Side chains at the interface of a minibinder and a RelE/ParE toxin

The target was a type II toxin-antitoxin system RelE/ParE family toxin.

Target sequence: MRIFKNAWFERFARKQKIRDEMLREAVRRAERGLIDADLGGGVIKQRVARPGQGRAGGYRTLILYCQRHRAFFVYGFAKNQQANISDEEEAAFKKAARHVLKLTDEQLYALILKGQFSEVEHDGETVS

Starting minibinder sequence: MSPELRRILHYLREFFEKNAKGPKDAEAAFRSSYNALTIAFEKNAKERERKAKALGISPAEVQ

Predicted complex (target, then binder):
Amino acid sequence: MRIFKNAWFERFARKQKIRDEMLREAVRRAERGLIDADLGGGVIKQRVARPGQGRAGGYRTLILYCQRHRAFFVYGFAKNQQANISDEEEAAFKKAARHVLKLTDEQLYALILKGQFSEVEHDGETVS
Amino acid sequence: MSPELRRILHYLREFFEKNAKGPKDAEAAFRSSYNALTIAFEKNAKERERKAKALGISPAEVQ
């Protein structure tokens, strides 16, 4: 399983002090079938725990998700923000997921080099 | 730009305008989606064109 943030979410996570460990935990729950809301089409809603807060205090996020393959964090909501999503907007996220989840390793590498995505590293990979 | 990509981007912009903290944040979110999706659509279009040539059919007929 490889995990990514888009450029907007990278800044969101930095501002909210959401560490990569918290993103890995949210994806591990999804891999076990513990998904807060499955919108279909590879789009899930998932909470990311805040430091020192329980599940109820977590940030709600939108993830473009393919089990055992890739997860892309693409949006996060501020604490207590009411999410406003229409059926048409939800369908657009599903269509976007279909294309983003088909990115080749070459395309994804190019997007990372341009700063459009960043990869969430596996636990212990960055220590060396 | 393909009509599919244009429709996706239209509704994503609406989503970001409604949910972002302000116009600059909405534009940043939209730009992140635009950049990733344009590359994804470009590669998919090239792959469909290769398959169509190999099969002797139009790109619209490729699955």

All structures and binding outcomes described here were computed predictions, and none was measured in an experiment.

The first candidate had leucine in place of the binder's Ala29, and the calculation disfavored it relative to the template, meaning the best design so far, here the starting sequence. Alanine had rested against the target's Trp8, while leucine reached Tyr75 as well. Neighboring contacts rearranged: some appeared, but the binder's Phe15 lost the target's Phe77, Phe16 lost Tyr75, and Lys18 lost its hydrogen bond to Asn84. The larger side chain probably crowded an already filled space.

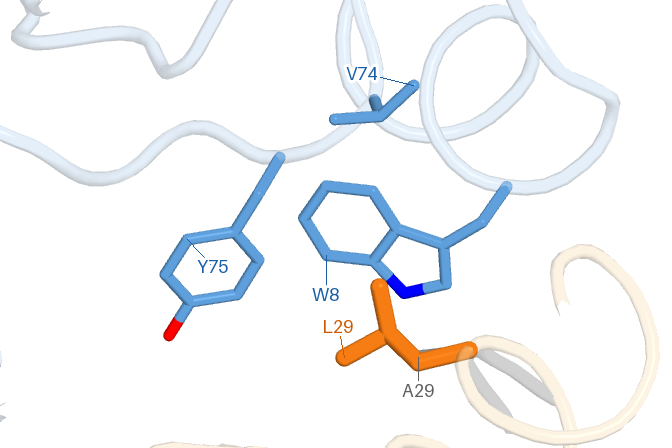
Leucine in place of Ala29 beside the target's Trp8, Val74 and Tyr75, with the old side chain gray, the new one orange and target residues blue. These views use one predicted model apiece and draw its polar contacts as dashes; the text goes by what most predictions agree on, which may be fewer bonds.

Leucine in place of Asn44 made no appreciable difference. Asparagine had formed a hydrogen bond to the target's His99, whereas leucine found no lasting partner, and the binder's Ala40 also lost touch with the target's Leu103. Those contacts seemed dispensable, but with nothing gained, the template stayed the same.

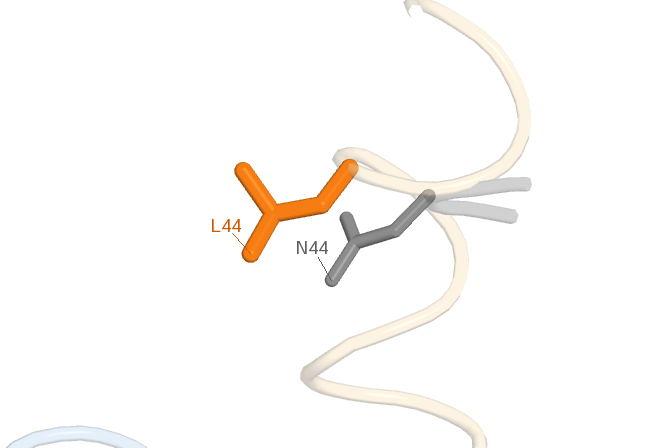
Leucine in place of Asn44, with the old binder overlaid on the new pose and no target residue near enough to draw.

Histidine in place of Phe15, together with glutamine in place of Asp25, was strongly disfavored. Phe15 had nestled among the target's Leu62, Tyr75, Phe77, Ile85, Glu89 and Phe93, and Asp25 had hydrogen bonded to the target's Trp8. The candidate could not be placed reliably on the toxin. A smaller, polar ring plausibly suited that largely hydrophobic pocket poorly, although either edit could have been responsible.

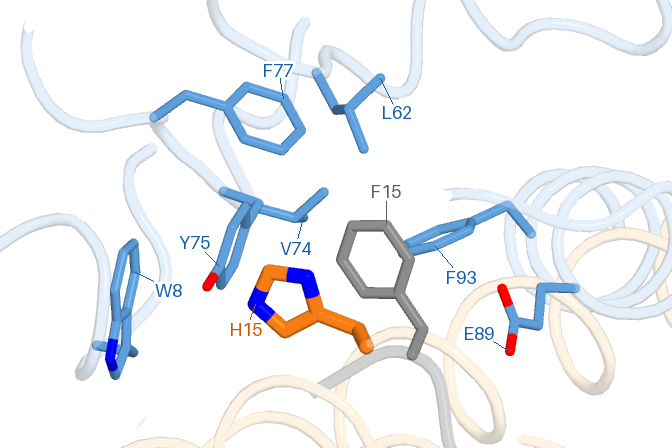
Histidine in place of Phe15, overlaid on the template pose among the target's Leu62, Tyr75, Phe77 and Phe93.

The next candidate combined asparagine in place of Asp25 with arginine in place of Ser32, and the calculation disfavored it heavily. Both original residues had made hydrogen bonds to the target's Trp8, the serine to its backbone. No dependable binding arrangement emerged afterward. Arginine may have been too long for a position so near the target's main chain, or the neutral amide may have been a poorer acceptor than aspartate.

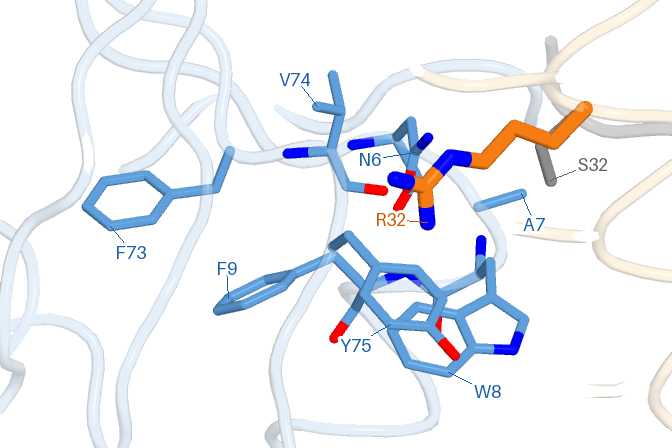
Arginine in place of Ser32, superimposed on the template pose near the target's Asn6, Ala7 and Trp8.

With valine in place of Glu14 and tyrosine in place of Lys18, the design was disfavored by a wide margin. Glu14 had sat near the like charge of the target's Glu89, while Lys18 had formed a salt bridge with that glutamate and a hydrogen bond to the target's Asn84. The new pose was uncertain. Losing the lysine's positive charge may have outweighed any relief of repulsion, though valine, a poor helix former, could also have contributed.

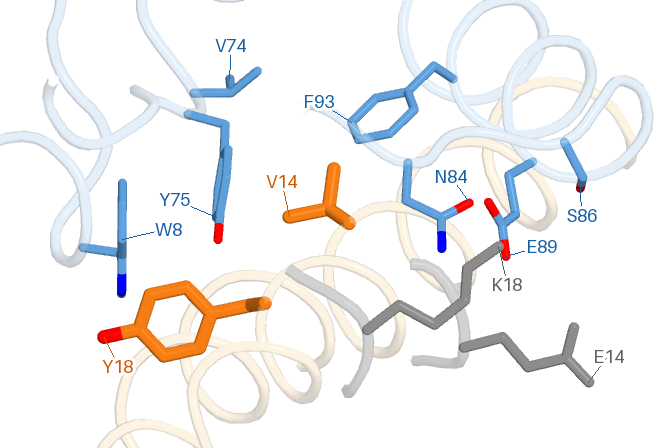
Tyrosine in place of Lys18 and valine in place of Glu14, overlaid on the template pose near the target's Asn84, Ser86 and Glu89.

Valine in place of Ile39, paired with glutamine in place of Phe41, was also strongly disfavored. In the binder's second helix, Ile39 had lain against the target's Gln107 and Leu111, and Phe41 against His99. Both edits removed nonpolar surface, a possible reason that the calculation no longer settled on a complex, but this pair alone could not separate their effects.

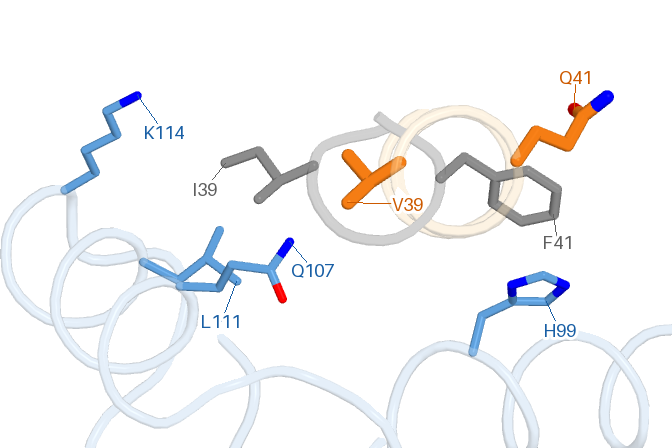
Glutamine in place of Phe41 and valine in place of Ile39, set on the template pose with the target's His99, Gln107 and Leu111.

The calculation sharply disfavored serine in place of Asn19 combined with isoleucine in place of Leu37. Asn19 had made backbone hydrogen bonds with the target's Tyr75 and Gln81, bonded to the main chain of Asn84 and touched Phe77. Leu37 had met the target's Ala96. The binder shifted, neither new residue kept a stable contact, and its Lys18 and Ala20 lost their hydrogen bonds to the target. Serine was perhaps too short to sustain this network, although the branching of isoleucine may also have mattered.

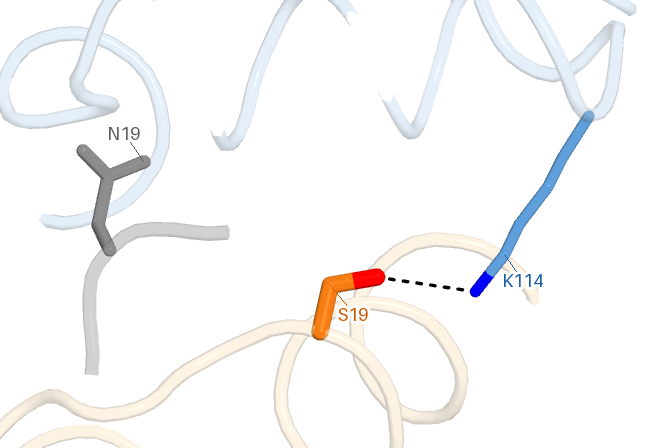
Serine in place of Asn19, with the old binder overlaid on the new pose and the target's Lys114 drawn.

Glutamine in place of Phe41, this time alone, was strongly disfavored. The aromatic ring that had leaned on the target's His99 was gone, and the binder had no trustworthy placement. This edit therefore did severe damage without any change at Ile39, suggesting that a flexible amide could not substitute for contact between rings.

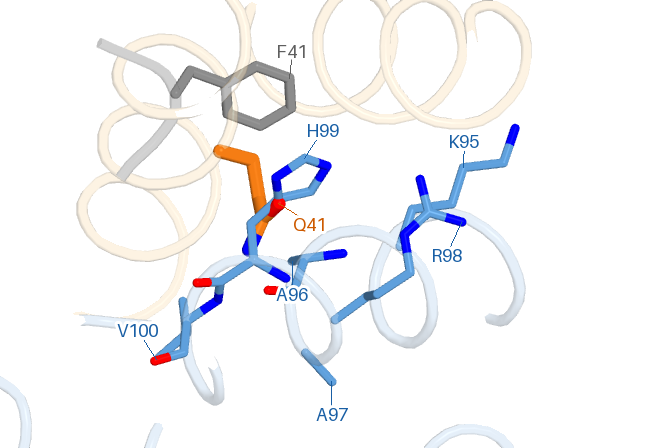
Glutamine in place of Phe41, superimposed on the template pose beside the target's Ala96, His99 and Val100.

A candidate with isoleucine in place of Ala20 was heavily disfavored. This alanine, in the loop between the binder's first and second helices, had made a backbone hydrogen bond to the target's Tyr75. With isoleucine, no convincing complex was predicted. Since that bond did not involve the alanine side chain, the likelier problem was fitting a bulky, branched residue into the turn.

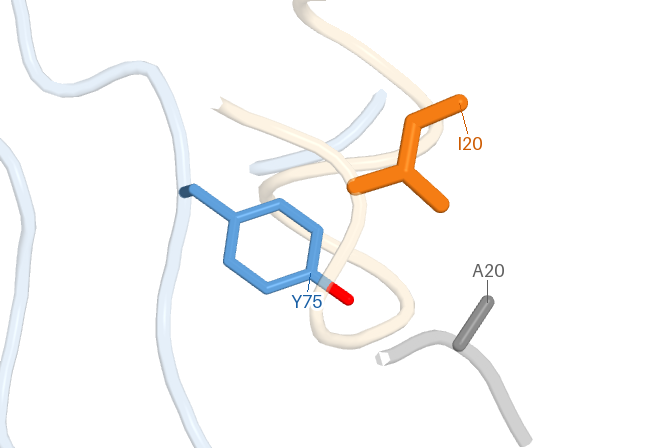
Isoleucine in place of Ala20, overlaid on the template pose next to the target's Tyr75.

Glycine in place of Tyr11 was disfavored by a large margin. Tyrosine had covered the target's Glu88 and Glu89, whereas glycine only grazed Glu89 and Ala92. The binder's Ile8 gained a contact with the target's Ala96, but Lys18 and Asn19 each lost an interaction with the target's Asn84. Removing the side chain probably cost surface contact and may also have loosened the first helix, since glycine makes a backbone more flexible.

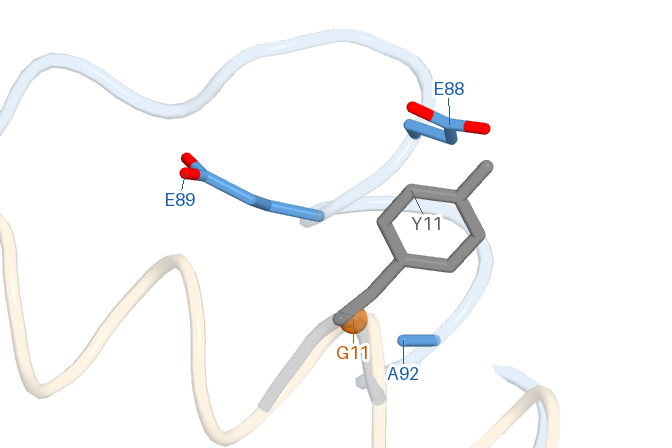
Glycine in place of Tyr11, with the target's Glu88, Glu89 and Ala92.

Aspartate in place of Ile8 came with phenylalanine in place of Ala40, and the calculation strongly disfavored the pair. Ile8 had rested along the target's Lys95, and Ala40 had fitted against the target's His99 and Leu103. The candidate's position could not be established. Putting a charge at a nonpolar contact and putting a large ring where a methyl group had been were both plausible causes.

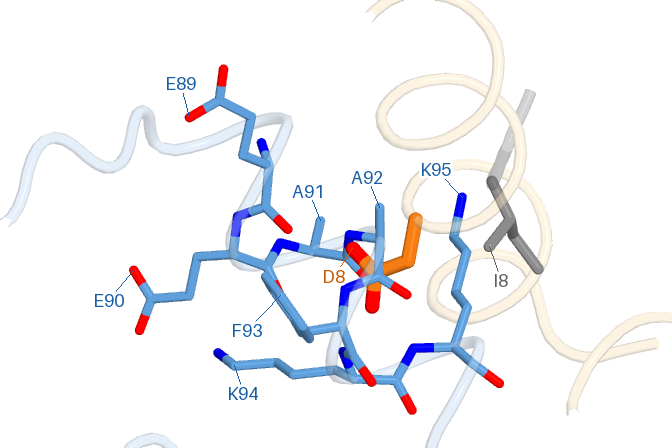
Aspartate in place of Ile8, set on the template pose near the target's Ala91, Ala92 and Lys95.

Arginine in place of Tyr11 was neither favored nor disfavored, and the template kept its tyrosine. Arginine still lay against the target's Glu88 and exchanged Glu89 for Ala92, with no salt bridge despite the acidic neighbors. Taken with the glycine result, this suggested that the position needed a substantial side chain, though not necessarily an aromatic one.

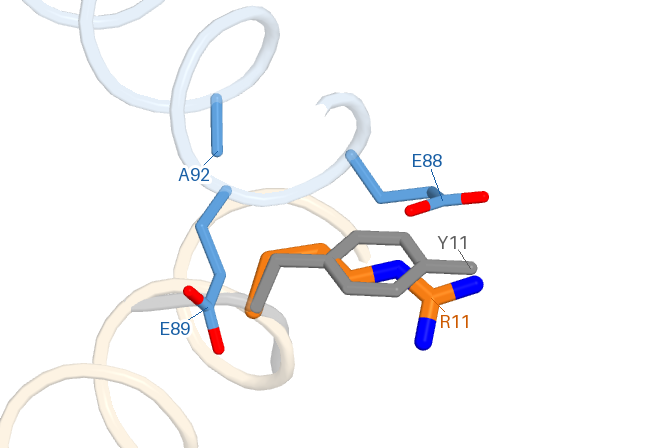
Arginine in place of Tyr11, beside the target's Glu88, Glu89 and Ala92.

The calculation heavily disfavored tryptophan in place of Glu4. Glutamate had formed a salt bridge with the target's Arg98, and the edited binder had no reliable pose. A large neutral ring may have been a poor match for this positively charged stretch of the target. The edit also removed a negative charge near the start of a helix, where such charges are generally stabilizing.

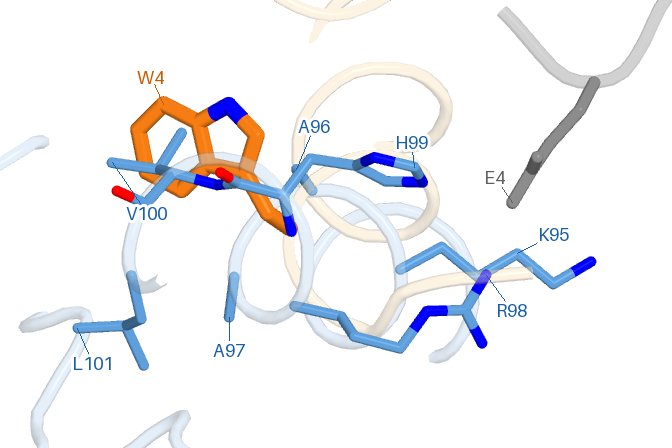
Tryptophan in place of Glu4, overlaid on the template pose by the target's Lys95, Arg98 and His99.

Glutamate in place of Asn44 was favored by the calculation, and this candidate became the template. Glutamate preserved the hydrogen bond to the target's His99 and also settled against that residue. Its extra length, combined with a polar tip, may have allowed a closer fit than either asparagine or leucine had achieved.

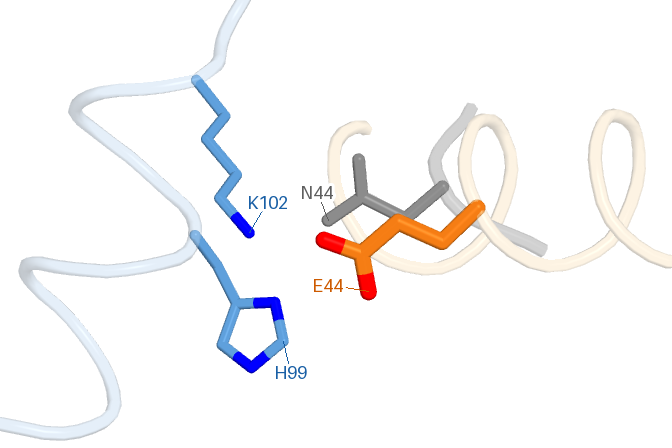
Glutamate in place of Asn44, with the target's His99 and Lys102.

On the new template, lysine in place of Glu14 together with lysine in place of Glu44 left the prediction about level, and neither was kept. Lys14 removed the like-charge pairing with the target's Glu89 but hardly reached it, while Lys44 lost the hydrogen bond to the target's His99 and only brushed that residue. A gain may have offset a loss, or both effects may have been small.

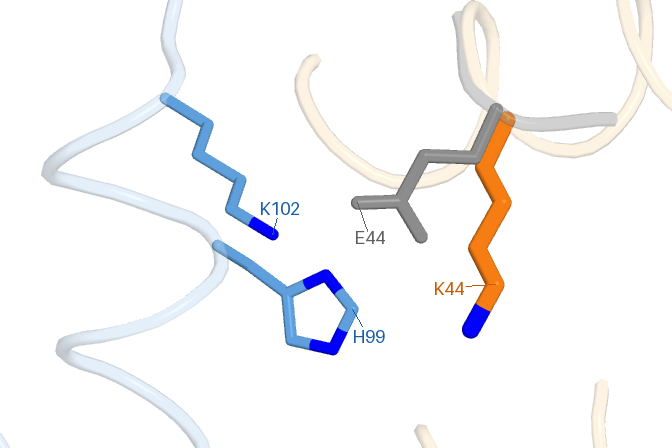
Lysine in place of Glu44, near the target's His99 and Lys102.

The calculation was indifferent to glutamine in place of Glu14, so the template was unchanged. The neutral amide made only glancing contact with the target's Glu89. Removing the apparent repulsion brought no benefit, which suggested that the neighboring negative charges had cost little.

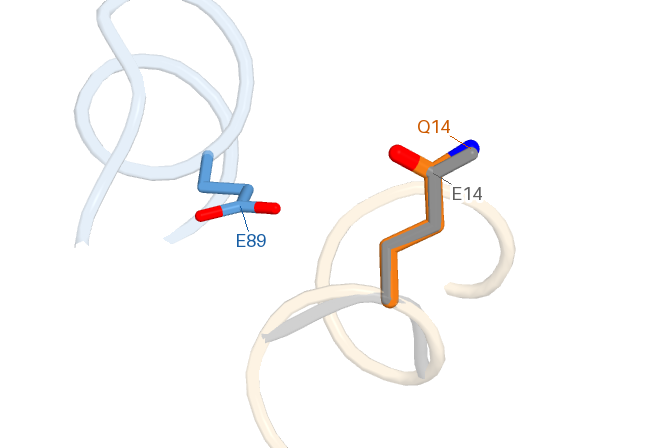
Glutamine in place of Glu14, beside the target's Glu89.

Phenylalanine in place of Asn19, along with histidine in place of Phe41, was strongly disfavored. No well-defined complex remained. Phenylalanine offered no side-chain hydrogen bonds where asparagine had fitted among the target's Tyr75, Gln81 and Asn84, and histidine presented a more polar ring to the target's His99. Either change could have accounted for the result.

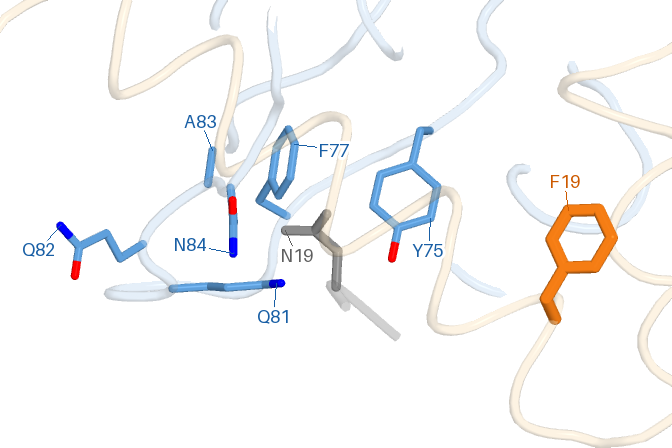
Phenylalanine in place of Asn19, superimposed on the template pose among the target's Tyr75, Phe77, Gln81 and Asn84.

Serine in place of Ala20, along with phenylalanine in place of Lys43, was favored, and both edits joined Glu44 in the template. Lysine had contacted the target's Gln107, and phenylalanine reached the hydrophobic Leu111 as well. Next to it, the binder's Glu44 gained close contact and a salt bridge with the target's Lys102. Ser20 lost the backbone hydrogen bond to the target's Tyr75 and scarcely met that residue. The contacts pointed toward Phe43 as the source of the gain, but neither edit was tested alone.

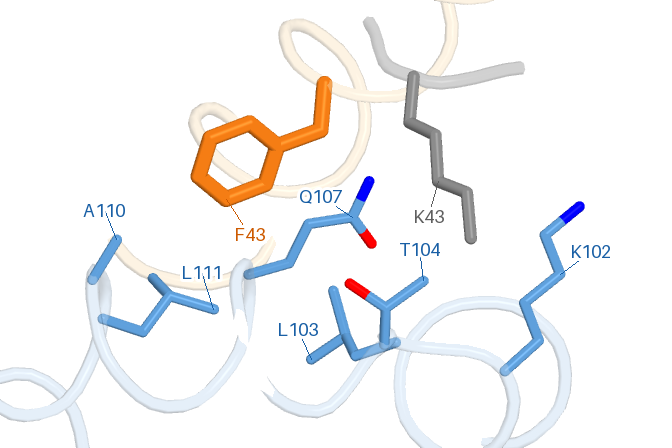
Phenylalanine in place of Lys43, with the target's Lys102, Gln107 and Leu111.

Aspartate in place of Ala28 came out about even with the template and was not adopted. Like alanine, it only skimmed the target's Trp8 and Arg11. The nearby arginine gave no salt bridge, perhaps because this position lay too far toward the rim of the interface.

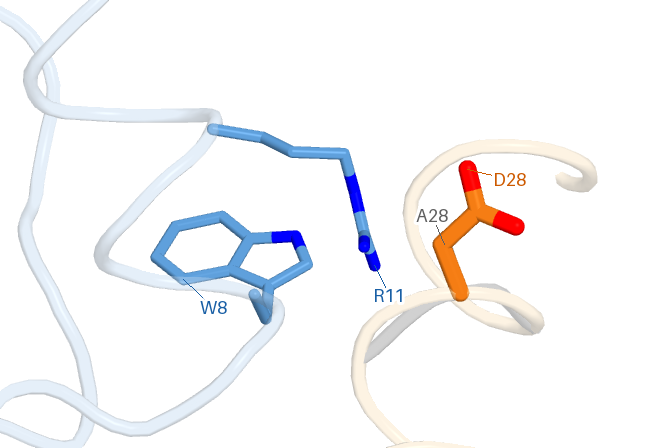
Aspartate in place of Ala28, near the target's Trp8 and Arg11.

The best design overall therefore carried serine in place of Ala20, phenylalanine in place of Lys43 and glutamate in place of Asn44. The calculation favored it strongly over the starting sequence and predicted its interface with confidence.

Final sequence: MSPELRRILHYLREFFEKNSKGPKDAEAAFRSSYNALTIAFEFEAKERERKAKALGISPAEVQ

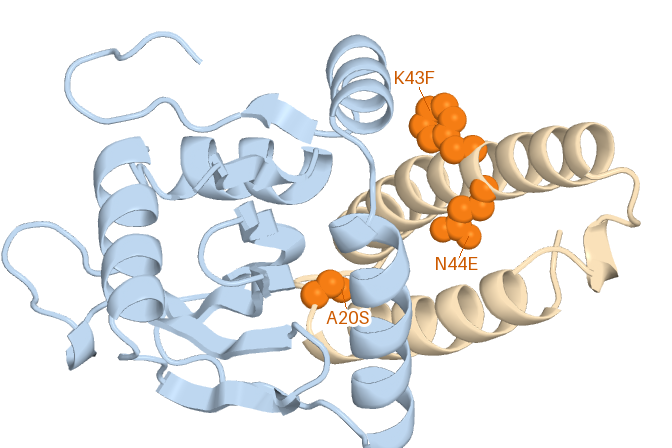
The whole final complex, with the target pale blue, the binder pale orange and the side chains that differ from the start as orange spheres.

In the binder's first helix, the predictions favored a nonpolar core with polar borders. Phe15 occupied the pocket around the target's Leu62, Tyr75, Phe77 and Phe93, accompanied by the binder's Ile8, Leu12 and Phe16. Lys18 supplied a positive charge for the target's Glu89, and Asn19 a compact amide for the loop around the target's Asn84. These assignments rested on contacts and paired edits. Single edits supported a substantial side chain at binder position 11, either tyrosine or arginine, and glutamate over tryptophan at position 4, although Glu4 ended with a hydrogen bond to the target's His99 instead of its earlier salt bridge.

In the second helix, the favored designs kept the compact Asp25, Ala29 and Ser32 around the target's Trp8, and the aromatic Phe41 against the target's His99. Predicted binding improved in candidates that extended contact farther along this helix, with Glu44 meeting the target's His99 and Lys102, and Phe43 meeting Gln107 and Leu111. The predictions argued against bulky residues at binder positions 20 and 29, glycine at 11 and a polar amide at 41, while changing the charge at 14 or 28 offered no evident advantage.